The starting design is a minibinder of 83 residues that lays its first and third helices against a bacterial hemerythrin domain-containing protein.

Target sequence: MSAPTIIEYLEADHVRLRALLDQATAGNALDREAYAAFRGGLLRHIAIEEKLLFPAVQGARDGLRIDRGHALRIDHAALTSLLVPTPDHALCAEIRALLRVHDAKEEDEDGVYAECRRWLSAAQLERLGAEAAGYRQVRMAKHYDGPNVHRTAEDALRSARRMKRKP

Starting binder sequence: SEEEWQEIFFDFVKRLNQLITNARGNPEITPEELRRQVKKAHEKFKKKLKELVKKYPELEKEKKEAIDDAELLIYLLPEPDNN

The binder's first helix follows a long target loop, with W5 and F9 against target R139, F10 and V13 at target A141, N17 and Q18 at target Y144, and T21 at target N148. On the third helix, E65 and D69 meet target R136 and R139, while L72, Y75 and L76 rest on the target's helices. All structures and binding effects here are computed rather than measured, and they may be mistaken. Each round changes the parent, meaning the best binder so far, and is judged against it.

## Round 1: L77Y

With L77Y in place, the target is predicted to be engaged about as well as by the parent. This third-helix position trades a backbone hydrogen bond to target K164 for contact with target S81. The exchange appears even, and L77 stays.

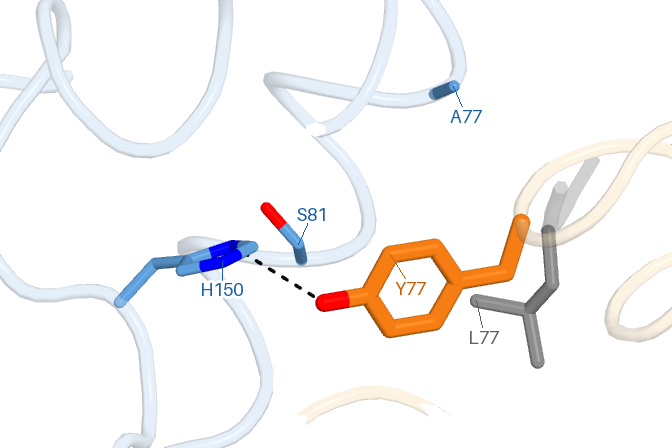
L77Y near target A77, S81 and H150, with the old side chain gray, the new one orange and target residues blue. Dashes in these pictures mark polar contacts in a single prediction; the discussion ignores those that don't recur across predictions.

## Round 2: W5L

Per the model, binding after W5L moves sharply upward. Tryptophan lies against target R139, whereas leucine only grazes it, and neighboring binder Q6 gains a hydrogen bond to that arginine. Binder E65 and D69 lose their salt bridges to it, so the bulky ring may have been holding the arginine in a less favorable arrangement. The W5L variant becomes the parent.

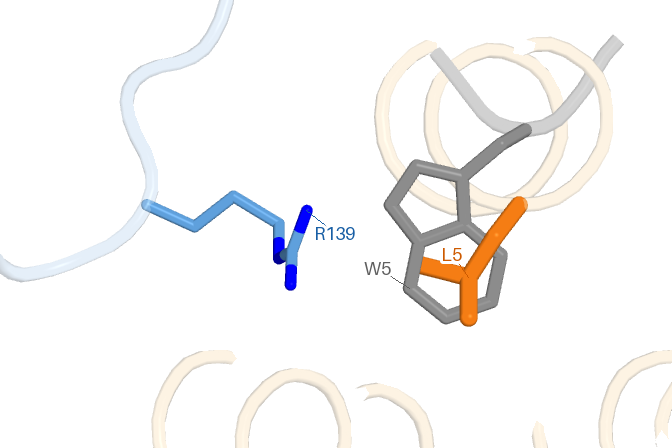
W5L beside target R139.

## Round 3: N17M

The binder with N17M is predicted to be comparable to the parent. Methionine keeps the first helix's contact with target Y144 and adds target V84, but the extra nonpolar contact brings no clear benefit. N17 is retained.

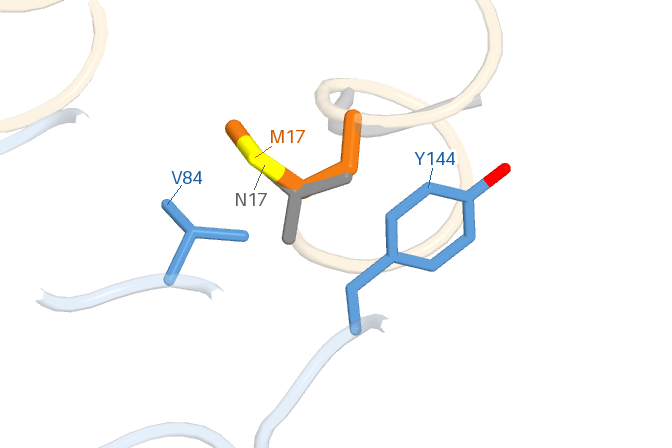
N17M with target V84 and Y144.

## Round 4: L5V and L76V

In the variant with L5V and L76V, the modelled association is weaker than in the parent. Position 5 still only brushes target R139, while position 76 keeps target H76 and T80 but loses I46. Valine's shorter reach there is a plausible cause, though the changes are not tested separately. Both leucines stay.

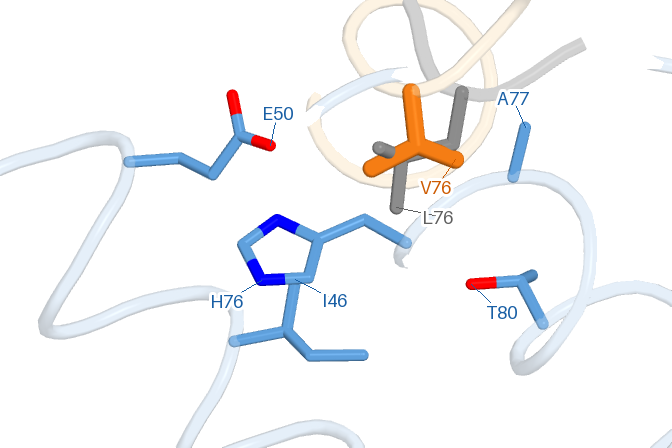
L76V among target I46, E50, H76, A77 and T80.

## Round 5: N17Y and Y75D

If we introduce N17Y and Y75D, predicted binding holds roughly steady. The new tyrosine leaves target Y144 to hydrogen-bond with target T80. The aspartate gives up Y75's hydrogen bond to target E50 for a salt bridge with target K51. Gains and losses may cancel in the shifted pose, and neither change is kept.

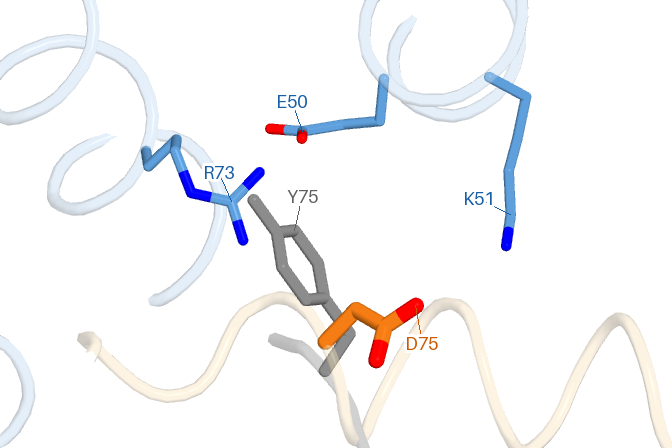
Y75D with target E50, K51 and R73.

## Round 6: D69A

With D69A in place, the computed engagement is far worse than the parent's. Binder D69 forms a salt bridge with target R136, touches target V138 and accepts a hydrogen bond from the backbone of target R139. Alanine merely rests against R139, and the pose shifts. The carboxylate appears to anchor the third helix to this loop, and it is retained.

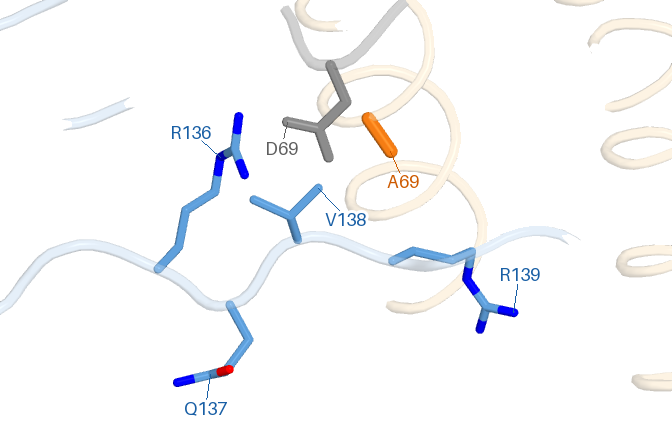
D69A against target R136, Q137, V138 and R139.

## Round 7: E62S and D68E

After E62S and D68E, modelled binding moves neither clearly up nor down. On the third helix, position 62 hardly reaches target R139 with either side chain. Position 68 exchanges a backbone hydrogen bond to target K51 for a salt bridge with target R136, which perhaps adds little because that arginine already has acidic partners. The parent stands.

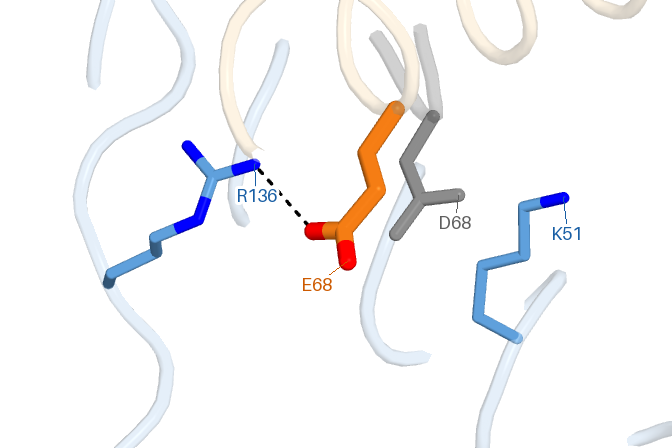
D68E with target K51 and R136.

## Round 8: E65R and D69A

The binder with E65R and D69A is predicted to be far weaker than the parent. Both original acids pair with target R136, and the variant cannot be placed reliably, so its contacts are unknown. An arginine could repel this basic patch, but D69A is already very damaging alone. Both changes are dropped.

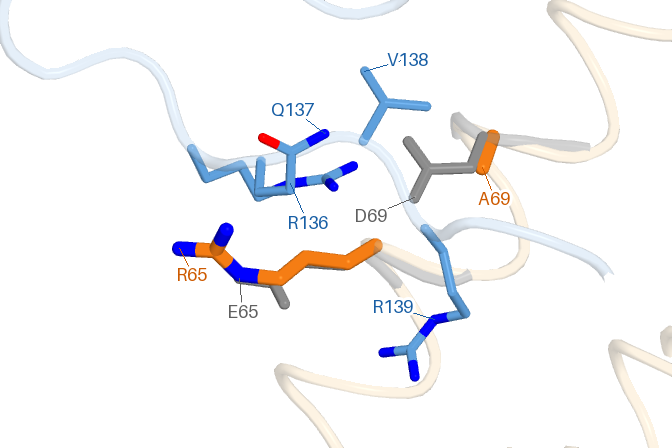
E65R and D69A laid onto the parent's pose, near target R136 through R139.

## Round 9: F9D and A66D

In the variant with F9D and A66D, the computed association is much weaker. In the parent, F9 and A66 press against target R139 from the first and third helices. No dependable pose emerges for the variant. Nonpolar packing may matter more here than added negative charge, though neither change can be blamed individually. The parent is kept.

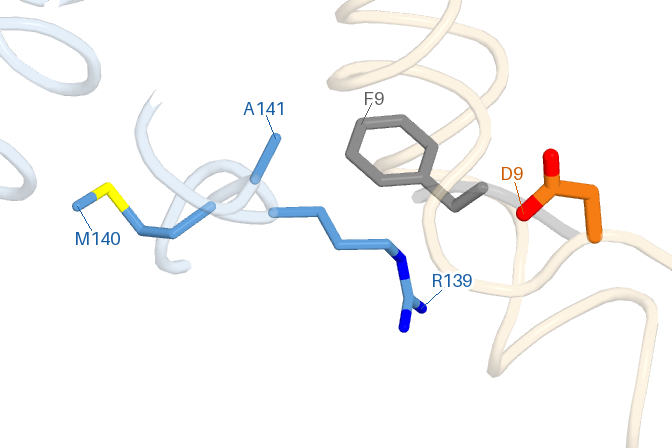
F9D laid onto the parent's pose, beside target R139, M140 and A141.

## Round 10: N83D

If we introduce N83D, expected binding stays about level. The binder's last residue, previously without a stable partner, forms a salt bridge with target R162, while binder Y75 loses its hydrogen bond to target E50. An ion pair on a presumably mobile tail may be worth little, and N83 stays.

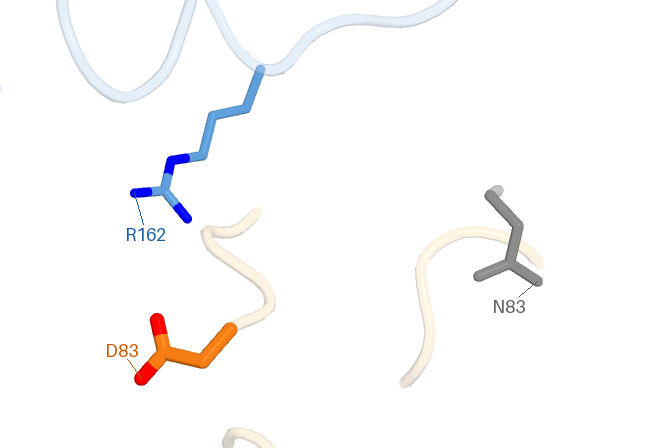
N83D near target R162, with the parent laid onto the new pose.

## Round 11: F10D and T21D

With F10D and T21D in place, the target is predicted to be engaged better than by the parent. Position 10 largely relinquishes target A141 and K142. Farther along the first helix, D21 adds contact with target G146 and P147 and hydrogen bonds to the backbone of target N148 and V149. A carboxylate suits a loop's exposed amide groups, which may explain the gain, although neither change is isolated. Both pass into the new parent.

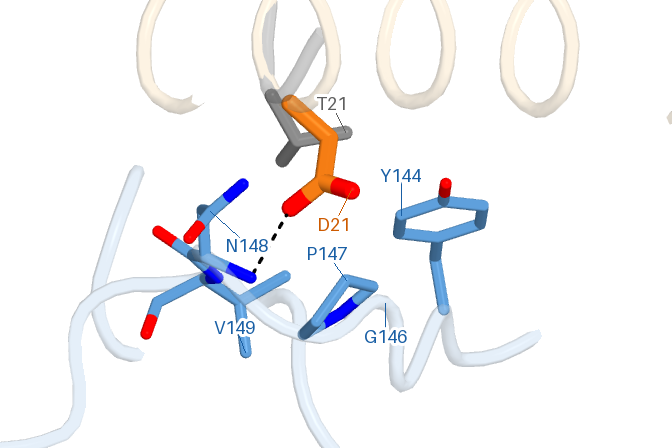
T21D with target Y144, G146, P147, N148 and V149.

## Round 12: E79G and N83H

Per the model, binding after E79G and N83H is essentially unmoved. In the binder's tail, position 79 skims target S159 and M163 before and after, and position 83 loses a marginal touch on target R162. Little seems to depend on these side chains, and neither change is adopted.

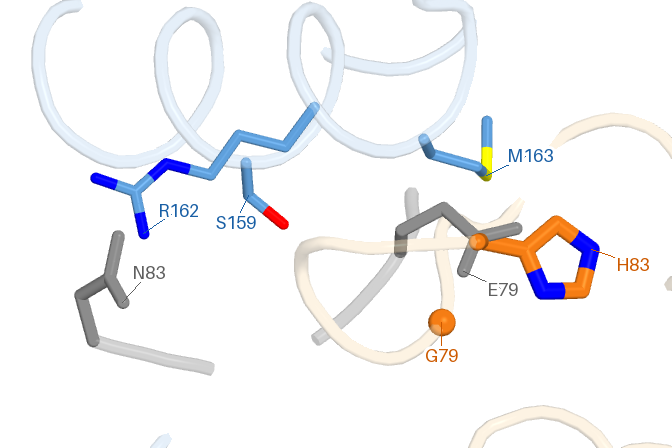
E79G and N83H near target S159, R162 and M163.

## Round 13: F9Y

The binder with F9Y is a predicted match for the parent. The ring still lies against target R139 and A141, and tyrosine adds a hydrogen bond to the arginine's backbone. That bond may only repay the cost of taking the hydroxyl out of water. F9 remains.

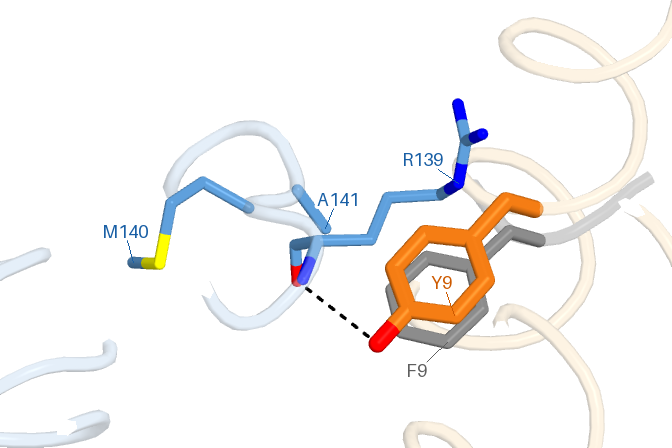
F9Y beside target R139, M140 and A141.

## Round 14: E62F

In the E62F variant, the modelled association is about as strong as in the parent. Neither glutamate nor phenylalanine makes more than glancing contact with target R139, suggesting a tolerant position at the rim. E62 stays.

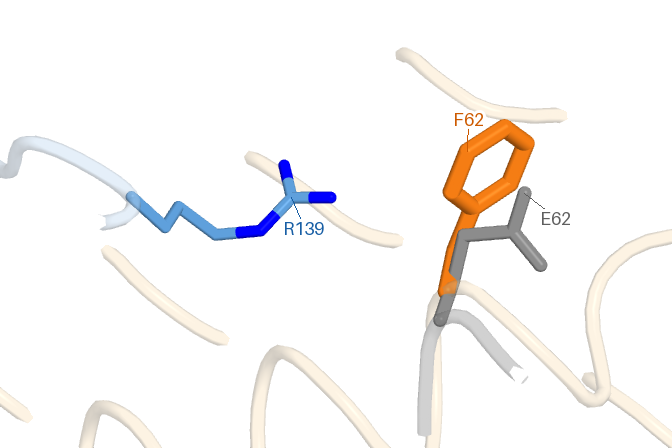
E62F near target R139.

## Round 15: D69Q

If we introduce D69Q, we see looser predicted binding. Glutamine keeps contact with target V138 but loses the salt bridge to target R136 and the hydrogen bond to the backbone of target R139, and the binder sits differently. Together with D69A, this suggests that a neutral side chain, even a polar one, is a poor substitute for the charge. D69 is kept.

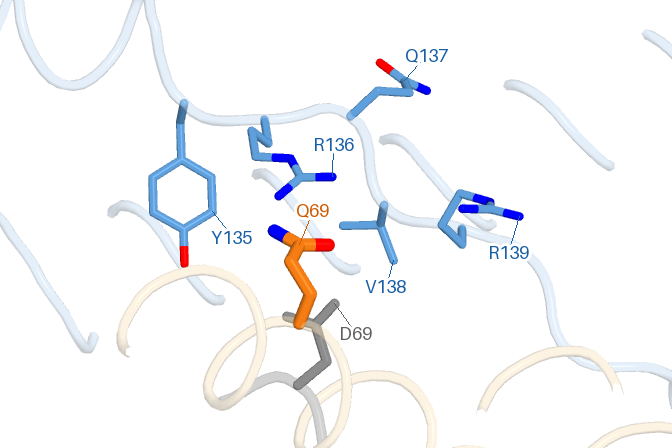
D69Q with target Y135 through R139.

## Round 16: N82D

With N82D in place, computed engagement is about equal to the parent's. This tail position goes from having no consistent partner to brushing target K164, apparently too lightly for the opposite charges to help. The change is set aside.

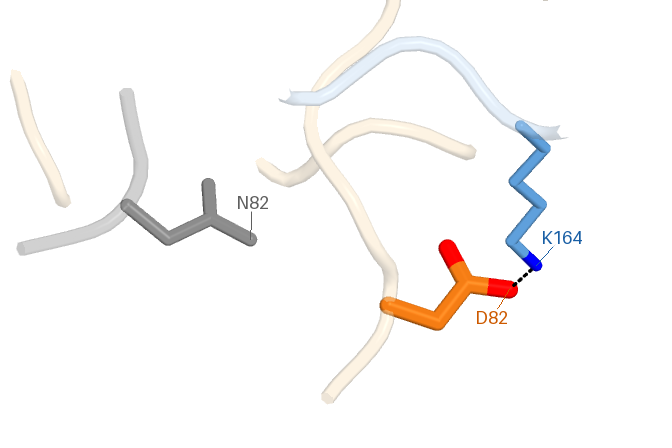
N82D near target K164, with the parent laid onto the new pose.

## Round 17: Q18E

After Q18E, modelled binding shows no clear rise or fall. Both side chains lean on target Y144 from the first helix, so their shared shape probably matters more than their charge. Q18 remains.

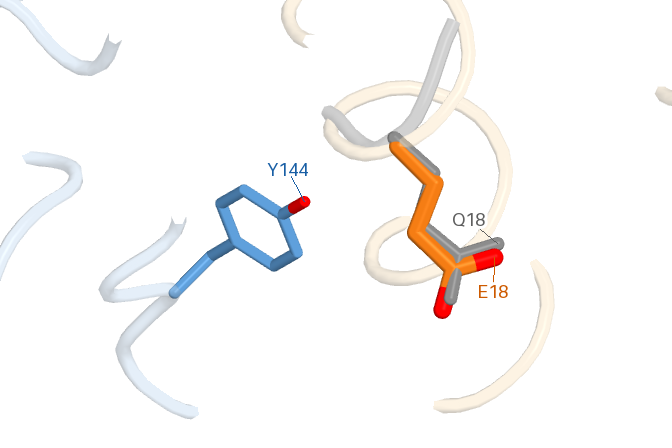
Q18E beside target Y144.

## Round 18: P78V

The binder with P78V is predicted to be stronger than the parent. Proline, at the end of the third helix, contacts target S159 and A160, whereas valine only grazes target M163 and K164. The gains lie elsewhere: on the binder's second helix, L34 meets target M163 and R35 hydrogen-bonds to its backbone. Binder L72 also gains target V138, although binder L76 loses target H76. Removing proline's rigid ring may let this region settle more favorably, and the change is kept.

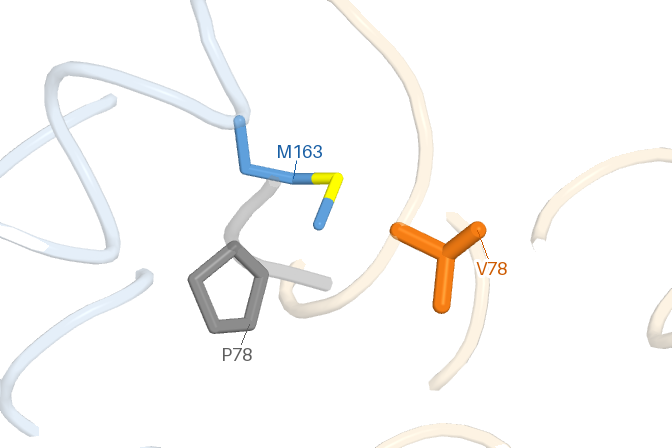
P78V near target M163, with the parent laid onto the new pose.

## What this target wants from a binder

The best design of the series carries W5L, F10D, T21D and P78V, and it is predicted to bind far better than the start.

Final binder sequence: SEEELQEIFDDFVKRLNQLIDNARGNPEITPEELRRQVKKAHEKFKKKLKELVKKYPELEKEKKEAIDDAELLIYLLVEPDNN

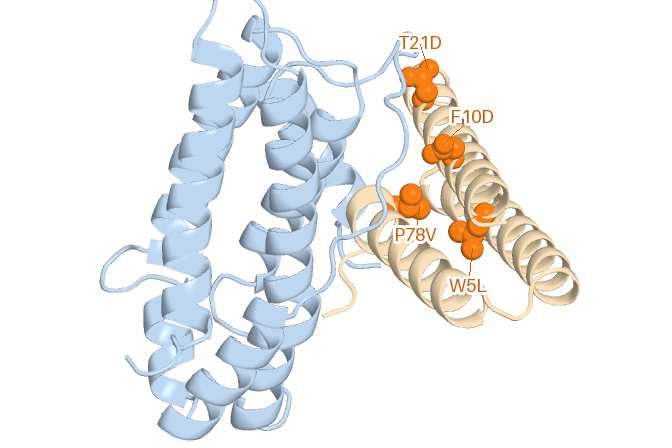
The final complex, with the target pale blue, the binder pale orange and side chains that differ from the start as orange spheres.

The predictions favor a binder that grips the target loop from R136 to H150. The clearest requirement is aspartate at binder position 69, which joins E65 at target R136 and bonds to the backbone of target R139. Around the latter arginine, they favor leucine over tryptophan at binder position 5 and accept phenylalanine or tyrosine at 9. Aspartate at 21 suits the backbone of target N148 and V149, though its benefit is seen only alongside F10D. On the third helix, L72 and L76 supply nonpolar contact, and valine is preferred to proline at 78.

The predictions argue against neutralizing position 69, placing aspartates at both 9 and 66, or shortening both L5 and L76 to valine. The changes tried at binder positions 17, 18 and 62 and in the tail make little difference to predicted binding, even when they add a contact.